# Redesigning an antibody Fv against a GNAT family N-acetyltransferase

The target was a GNAT family N-acetyltransferase: MSLRADRPARRGDPVTDDDVEIVRDDEASRYRLLLGGGQAGFAKFRASPGRIIFTHTVVDPAFEGRGLGSMLARFVVEDAVRRGERIVPRCPFIAAWLRKHPGYEESIDWPGGQPATA

The starting Fv, with heavy (HC) and light (LC) chains each numbered sequentially: VH: EVQLVQSGAEVKKPGESLKISCKGSGYSFTDHVIGWVRQMPGKGLEWMGDIDPAYDIITYSEKFKVQVTISADKSISTAYLQWSSLKASDTAMYYCARTRVDDDSGDDDALDYWGQGTLVTVSS VL: DIVMTQTPLSLSVTPGQPASISCRSSQSLEILNLGNYLHWYLQKPGQSPQLLIYKASNRFSGVPDRFSGSGSGTDFTLKISRVEAEDVGVYYCSQSYSKAKTFGQGTKVEIK

A model of the two together, with the target as the first chain:
């Protein structure tokens, strides 16, 4: 976490994959988004064996508009699938991202967990 | 308005089972995590674990993980704390409490409303 | 687990005088400028605990403005600007930064 402006090495440049690291922190129940080693956002979750509930997603306003939110969403969804976890996207950002990116339907339990019919 | 009402005091013998309850009212039960907190006589507060009743996601303190079972029945807005075999060292006050929800910054898990407590006395 | 250490463990205060309680955590409780996941509770004699301050400095609904919280990272303070008889009890800090929540040992506040 940085209150300081000068921590990231390439802060004047467009964000690249080399600058971005996303790490799952089970102790804090968050995927941490790191930019140049500094905290730039997170996705908060609650998890049990085989299931992960995404509750809140934050990207530091100083870094908005750089595609970091989408990178975070993609990473956490793909990481959960890799781990065999069913995804419950309670977080509006992750939910919207999943609606825009088909291909994960077999791994999603949509909020409202009821039959898909109305 | 928001209330957490716990089951009454219990006097038990070592080896007996026990299930105590915490009924929430005045809010949407499945929107909040319910935590359980132990207070041994004359001692401080200890978080035992919590449950997200919407999804039955349970988190235990490592200390209590094998000692108790946390569960909920969302159809009657009730959370439970349960022992299969009580020990004298389980004598304590047990509180339930619910977490705050904050749409702007995410859940902070502060315990904003507490039950009245259930005193459990285990003695031979 | 994150260890929460309160000082003092006991405090005797003349009515109308200020009181200050310190809470230190074994690691930072700050998340991404969203705040510090440190909370304060009061347990009055014979009662359930009640929330006073959440996220270090926010007074919970109904809490008198003589209670204030401050601090960040690992060091936090609860202040009571003028202690009243109804403020007697045990004050606990607690962290919710990790999924394994922990409380401080408690600070007993008494009136002299």
């Amino acid at each position: 976490m940085s209150l300081r402006a000068d921590r990231p090495a390439r802060r004047g440049d467009p964000v690249t994959d080399d600058d971005v690291e996303i790490v799952r922190d089970d102790e804090a129940s968050r995927y941490r988004l790191l930019l140049g080693g500094g905290q730039a956002g997170f996705a908060k979750f609650r998890a049990s064996p085989g299931r992960i509930i995404f509750t809140h997603t934050v990207v530091d306003p100083a870094f908005e508009g750089r595609g970091l939110g989408s990178m975070l969403a993609r990473f956490v969804v793909e990481d959960a699938v890799r781990r065999g976890e069913r995804i419950v996207p309670r977080c509006p950002f992750i939910a919207a991202w999943l609606r825009k990116h088909p291909g994960y339907e077999e791994s999603i339990d949509w909020p409202g967990g009821q039959p898909a019919t109305a | 308005e928001v209330q957490l009402v716990q089951s009454g005091a219990e006097v038990k013998k070592p080896g007996e089972s026990l299930k105590i309850s915490c009924k929430g009212s005045g809010y949407s039960f499945t929107d909040h995590v319910i935590g359980w907190v132990r207070q041994m006589p004359g001692k401080g507060l200890e978080w035992m674990g919590d449950i997200d009743p919407a999804y039955d996601i349970i988190t235990y303190s490592e200390k209590f993980k094998v000692q108790v079972t946390i569960s909920a029945d969302k159809s009657i807005s009730t959370a439970y704390l349960q022992w299969s075999s009580l020990k004298a060292s389980d004598t304590a006050m047990y509180y339930c409490a619910r977490t705050r929800v904050d749409d702007d910054s995410g859940d902070d898990d502060a315990l904003d409303y507490w039950g009245q407590g259930t005193l459990v006395t285990v003695s031979s | 687990d994150i260890v929460m250490t309160q000082t003092p463990l006991s405090l005797s205060v003349t009515p109308g005088q200020p009181a200050s309680i310190s809470c230190r955590s074994s690691q930072s409780l700050e998340i991404l400028n969203l705040g510090n996941y440190l909370h304060w509770y009061l347990q009055k004699p014979g009662q359930s605990p009640q929330l006073l301050i959440y996220k270090a400095s926010n007074r919970f609904s109904g809490v008198p403005d003589r209670f204030s919280g401050s601090g960040s990272g690992t060091d936090f303070t609860l202040k009571i600007s003028r202690v009243e008889a109804e403020d007697v009890g045990v004050y606990y800090c607690s962290q919710s930064y990790s999924k394994a929540k922990t409380f401080g040992q408690g600070t007993k506040v008494e009136i002299k």

All structures and effects of sequence changes were inferred from a prediction model rather than measured.

## Round 1: HC D107E and LC L34V

The first round paired HC D107E with LC L34V. In CDR-H3, HC D107 had a backbone hydrogen bond to target K44 and a salt bridge with R46. In CDR-L1, LC L34 rested against target F42 and V58.

Predicted binding under the pair was preserved, and the starting design remained the current lead. The glutamate only grazed target K44, R46, T55 and R90, while the valine kept F42 but lost V58. New packing between LC Y37 and target R30 may have offset these losses.

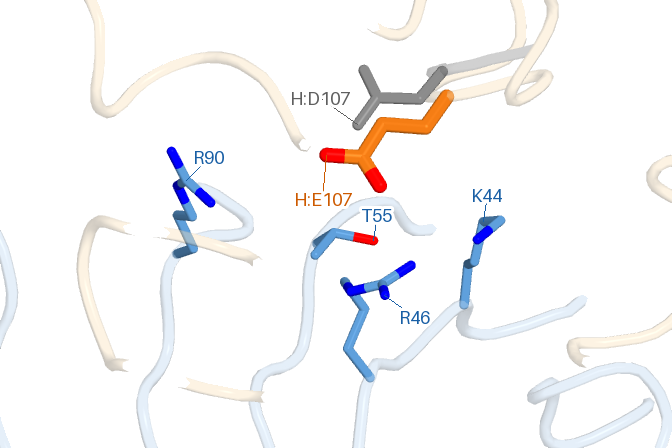
HC D107E beside target K44, R46, T55 and R90, with the old side chain gray, the new one orange and target residues blue. Only one of the repeated predictions is pictured each time, with dashes for its possible hydrogen bonds; a bond that most other predictions lack is treated as absent in the text.

## Round 2: LC K99T

LC K99T replaced a CDR-L3 lysine whose backbone was hydrogen-bonded to the backbone of target E27.

If this change was introduced, the model predicted, binding would weaken severely, so it was dropped. The variant could not be placed reliably on the target, leaving no contacts to interpret. A β-branched residue might distort this stretch of backbone, but that was conjecture.

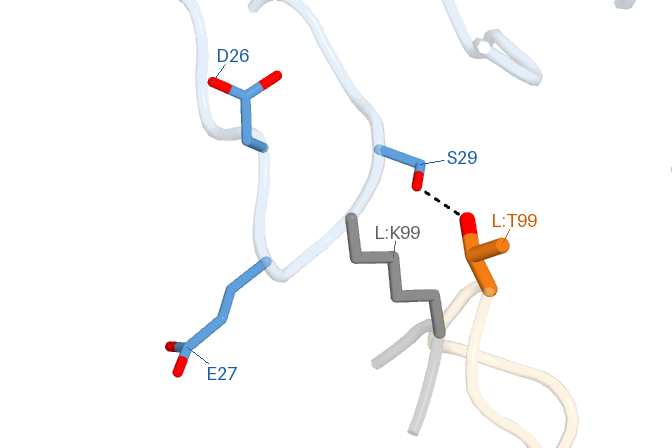
LC K99T with target D26, E27 and S29.

## Round 3: LC G35Y

LC G35Y put an aromatic ring on a CDR-L1 glycine that had no consistent contact with the target.

This variant's computed binding was stronger than that of the current lead, which it replaced. The tyrosine brushed target F42 and V58, while LC L34 left both and HC Y55 lost its backbone hydrogen bond to target R51. The ring may have helped cover the hydrophobic patch, though such light contact hardly explained the gain.

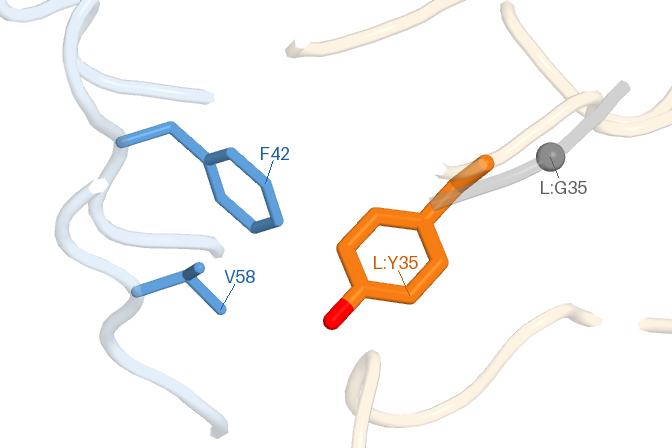
LC G35Y with target F42 and V58.

## Round 4: HC V33I and LC K99I

HC V33I enlarged a CDR-H1 valine lying against target R46, and LC K99I revisited the lysine whose backbone paired with target E27.

The model estimated that the pair diminished binding, and neither change was kept. Both isoleucines retained the old contacts; elsewhere, HC D107 gained packing on target H56 and HC I57 lost it on target A47. A second setback with a β-branched, uncharged residue at LC 99 cast suspicion there, although HC V33I could also have been responsible.

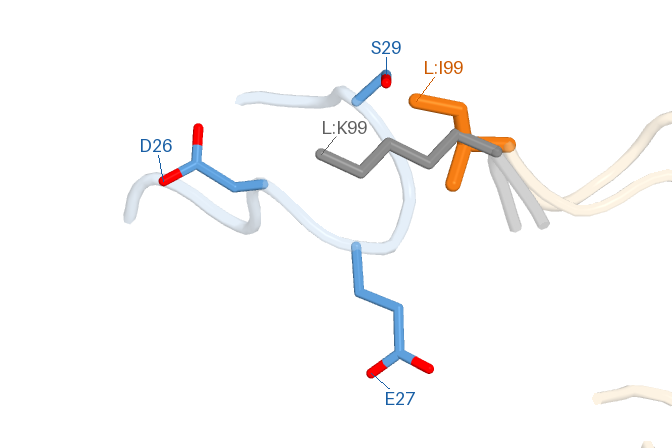
LC K99I with target D26, E27 and S29.

## Round 5: HC G106S and LC I31V

HC G106S came together with LC I31V. The CDR-H3 glycine had made a backbone hydrogen bond to target H56, and the CDR-L1 isoleucine had leaned on target F42.

Modelled engagement of the target intensified, and both changes entered the current lead. The serine lay loosely by target T55, R90 and P92, and the valine met both target R30 and F42. CDR-H3 also rearranged its contacts with target K44: the salt bridge passed from HC D109 to HC D107, and the backbone hydrogen bond from HC D107 to HC D108. The acidic loop may have fitted this basic surface better, but neither change could be credited alone.

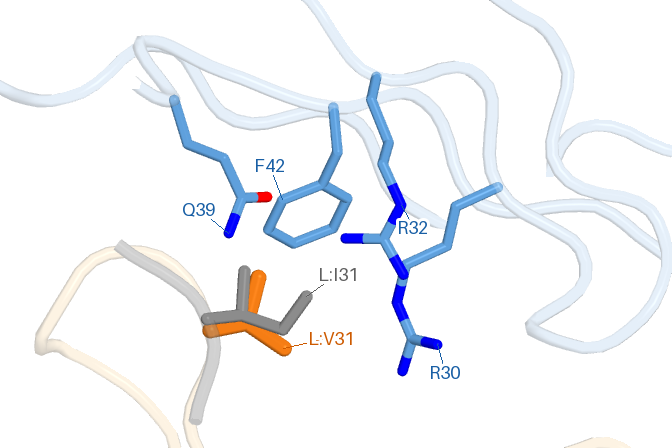
LC I31V with target R30, R32, Q39 and F42.

## Round 6: HC D31R and LC S98V

HC D31R reversed the charge of a CDR-H1 residue with no stable target contact. Alongside it, LC S98V replaced a CDR-L3 serine that skimmed target E27 and A28.

With both, the binder was expected to bind about as tightly, and the current lead stood. The arginine scarcely reached target R90. The valine settled against target E27 and A28 while LC Y97 lost its packing on A28, so one contact may simply have been traded for another.

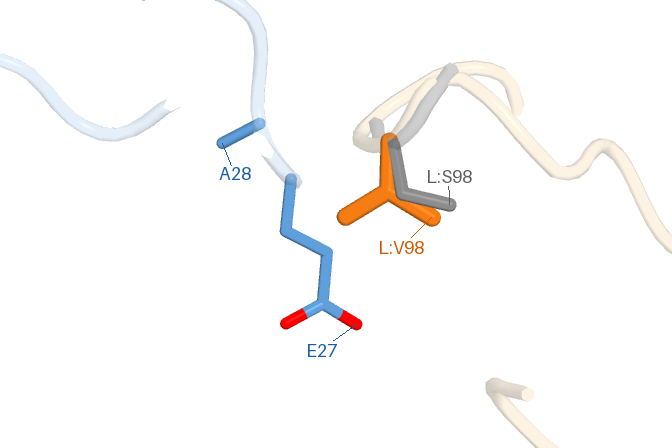
LC S98V with target E27 and A28.

## Round 7: HC D31S

HC D31S exchanged the same unengaged aspartate for a small, neutral residue.

Computed binding under this change was essentially preserved, and it was not carried forward. The serine made only glancing contact with target R90. Together with the previous round, this suggested a peripheral position where charge mattered little.

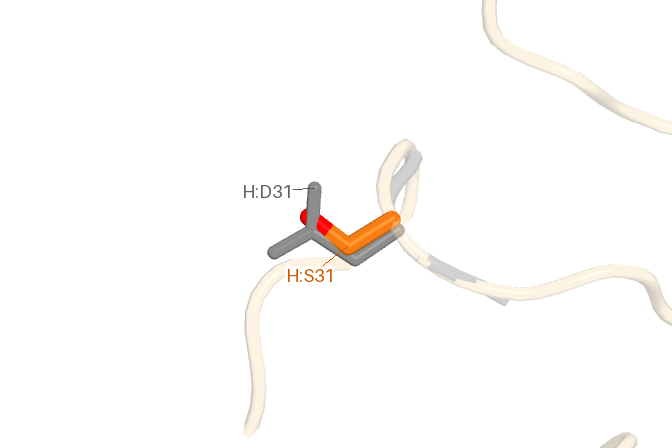
HC D31S, with no target residue close enough to be drawn.

## Round 8: HC I57Q

HC I57Q made a CDR-H2 position polar where the isoleucine had packed against target R46, S48 and I53.

If glutamine was introduced, binding was predicted to stay about the same, so the current lead kept isoleucine. The glutamine hydrogen-bonded to the backbone of target R46 and lay against S48, R51 and I53. However, HC Y55 lost its packing on target I53, perhaps cancelling any benefit.

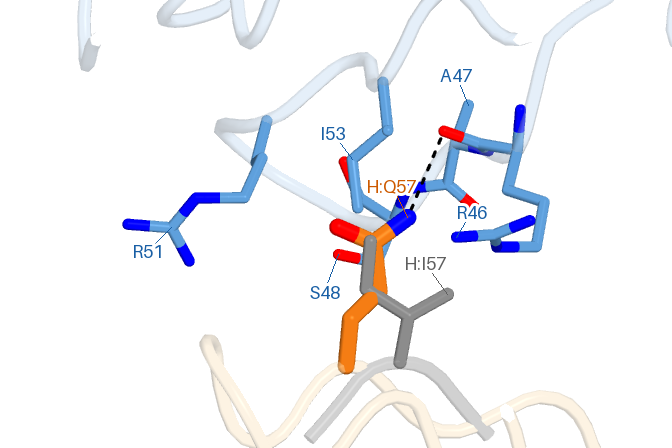
HC I57Q with target R46, A47, S48, R51 and I53.

## Round 9: LC Y97R

LC Y97R replaced a CDR-L3 tyrosine that packed against target A28 and R30, made a backbone hydrogen bond to R30 and also hydrogen-bonded to R32.

This variant's predicted binding was far weaker than that of the current lead, and it was set aside. The backbone bond survived, but the packing and the bond to target R32 disappeared, and the new positive charge sat close to target R30. Farther off, HC D108 lost its salt bridges with target K44 and R46. Repulsion probably compounded the loss of the ring.

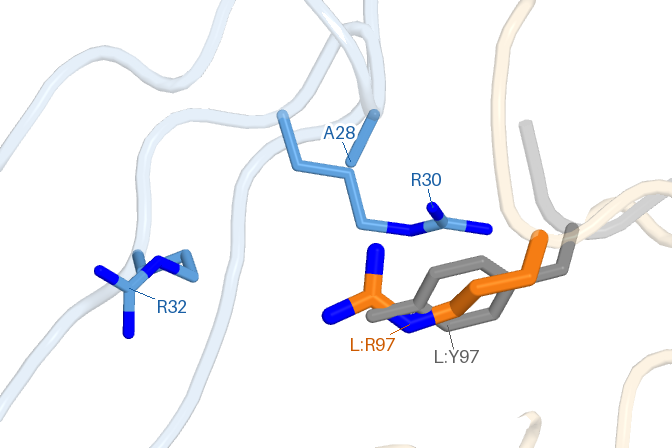
LC Y97R with target A28, R30 and R32.

## Round 10: LC L32N

LC L32N swapped a CDR-L1 leucine for a polar residue of similar size. The leucine had stretched across target Q39, A40, G41, F42 and V58.

The model estimated that this diminished binding, so leucine stayed. The asparagine still packed against target Q39 and F42 and formed backbone-mediated hydrogen bonds with Q39 and G41, but gave up A40 and V58. Salt bridges around target R46 also shifted. The new hydrogen bonds apparently did not repay the lost hydrophobic burial.

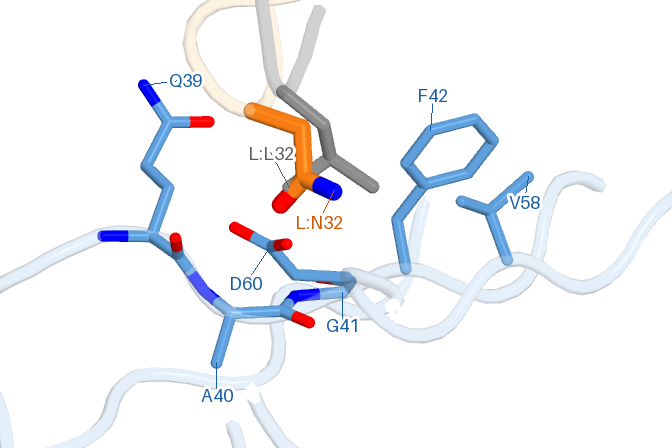
LC L32N with target Q39, A40, G41, F42, V58 and D60.

## Round 11: LC Y37K

LC Y37K altered a CDR-L1 tyrosine in only marginal contact with target R30, F42, K44 and H56.

Predicted engagement of the target waned sharply, and the change was discarded. The lysine came near target R30, and HC D108 lost both its backbone hydrogen bond and its salt bridge to target K44. Even a lightly engaged position seemed unable to take a positive charge between these basic residues.

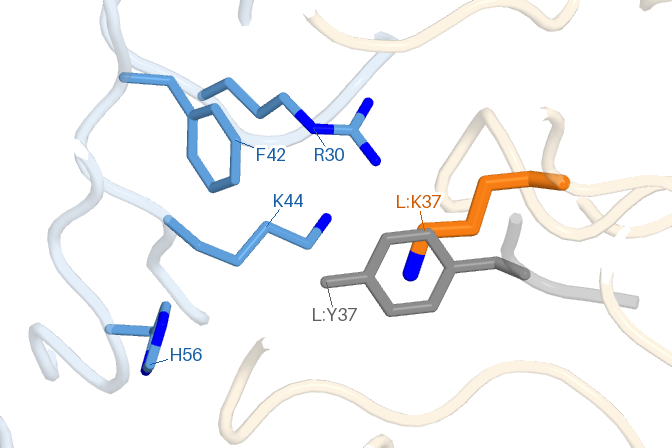
LC Y37K with target R30, F42, K44 and H56.

## Round 12: LC Y97L

LC Y97L returned to the tyrosine that contacted target A28, R30 and R32, this time with an aliphatic replacement.

With leucine, the binder was expected to bind less tightly, and tyrosine was retained. The leucine only grazed target A28 and R30 and made neither hydrogen bond. The penalty was milder than with arginine, consistent with one cost for losing tyrosine's contacts and another for adding positive charge.

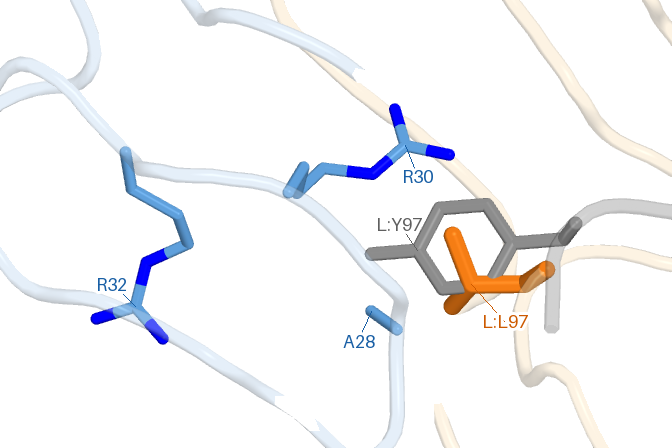
LC Y97L with target A28, R30 and R32.

## Round 13: LC L34R

LC L34R changed a CDR-L1 leucine that by now only brushed target P61.

Modelled binding under this change was roughly preserved, leaving the current lead in place. The arginine formed a salt bridge with target D60 and packed against P61. An acidic partner probably made the charge tolerable here, though a salt bridge at an interface's edge often yields little net energy.

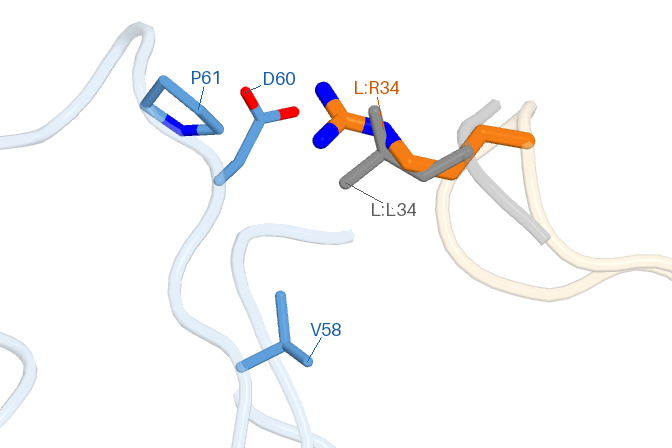
LC L34R with target V58, D60 and P61.

## Round 14: HC Y55R

HC Y55R replaced the CDR-H2 tyrosine seated on target R51, I53 and V88.

If arginine was introduced here, binding was predicted to weaken drastically, and the change was not kept. No dependable bound arrangement emerged. Judging from the earlier structure, it would have stripped a ring from a hydrophobic patch and put positive charge near target R46, R51 and R90.

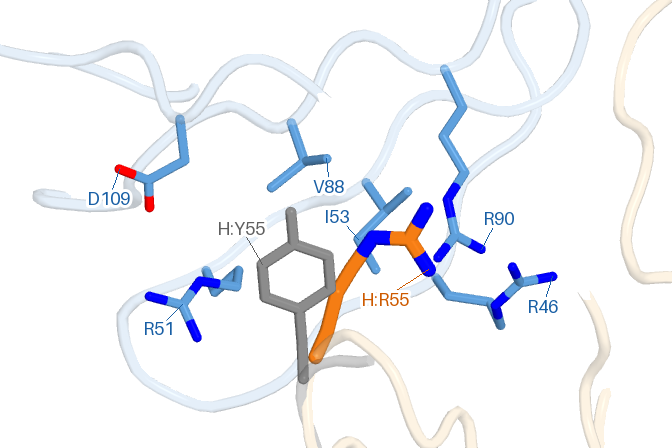
HC Y55R laid onto the earlier design's pose, with target R46, R51, I53, V88, R90 and D109.

## Round 15: HC I57V

HC I57V trimmed one carbon from the CDR-H2 isoleucine that contacted target R46, S48 and I53.

This variant's computed binding was stronger than that of the current lead, and the change was adopted. The valine kept target R46 and I53 and exchanged S48 for A47 and R51. Nearby, HC D52 gained packing on target I53 but lost its salt bridge with R46. Since the longer glutamine had been neutral, the smaller side chain may have let the loop sit more snugly.

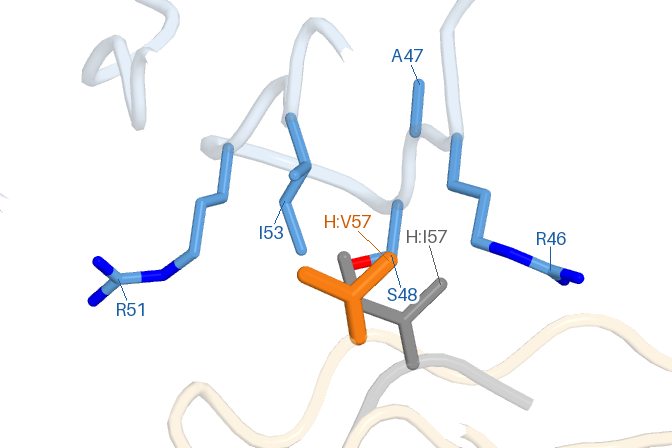
HC I57V with target R46, A47, S48, R51 and I53.

## The final design and what the target favored

The best design carried HC I57V, HC G106S, LC I31V and LC G35Y: VH: EVQLVQSGAEVKKPGESLKISCKGSGYSFTDHVIGWVRQMPGKGLEWMGDIDPAYDVITYSEKFKVQVTISADKSISTAYLQWSSLKASDTAMYYCARTRVDDDSSDDDALDYWGQGTLVTVSS VL: DIVMTQTPLSLSVTPGQPASISCRSSQSLEVLNLYNYLHWYLQKPGQSPQLLIYKASNRFSGVPDRFSGSGSGTDFTLKISRVEAEDVGVYYCSQSYSKAKTFGQGTKVEIK

Its predicted binding was far better than that of the starting design, and its interface was modelled with confidence.

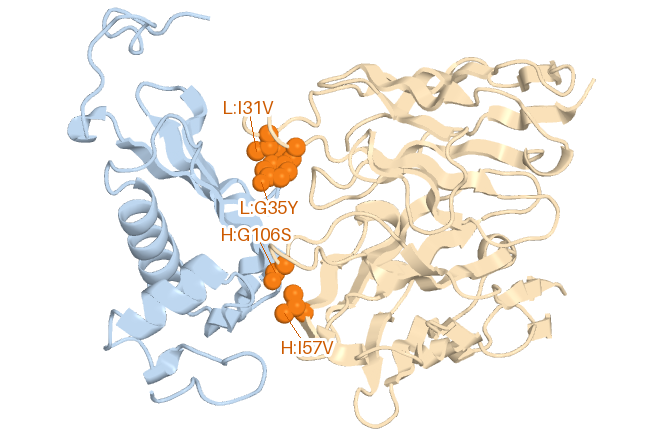
The whole final complex, with the target pale blue, the binder pale orange and side chains that differ from the start as orange spheres.

The predictions favored acidic residues opposite the target's basic ones: HC D50 at R46, HC D52 at R90, HC D107 at K44, and HC D108 at both K44 and R46. They also favored covering two hydrophobic patches. Around target I53 and V88, this meant an aromatic HC Y55 beside a compact HC V57. Around target F42 and V58, it meant an aliphatic LC L32 and an aromatic LC Y35, joined by LC V31, whose benefit was seen only together with HC S106. In CDR-L3, they favored tyrosine at LC 97 for packing and hydrogen bonding along target A28, R30 and R32, and the original lysine at LC 99, whose backbone paired with target E27.

HC 31 and LC 34 tolerated the replacements tried without predicted gain. The model disfavored a small polar residue at LC 32 and, more tentatively, β-branching at LC 99. Above all, it disfavored trading the tyrosines at HC 55, LC 37 and LC 97 for positive charges facing an already basic surface.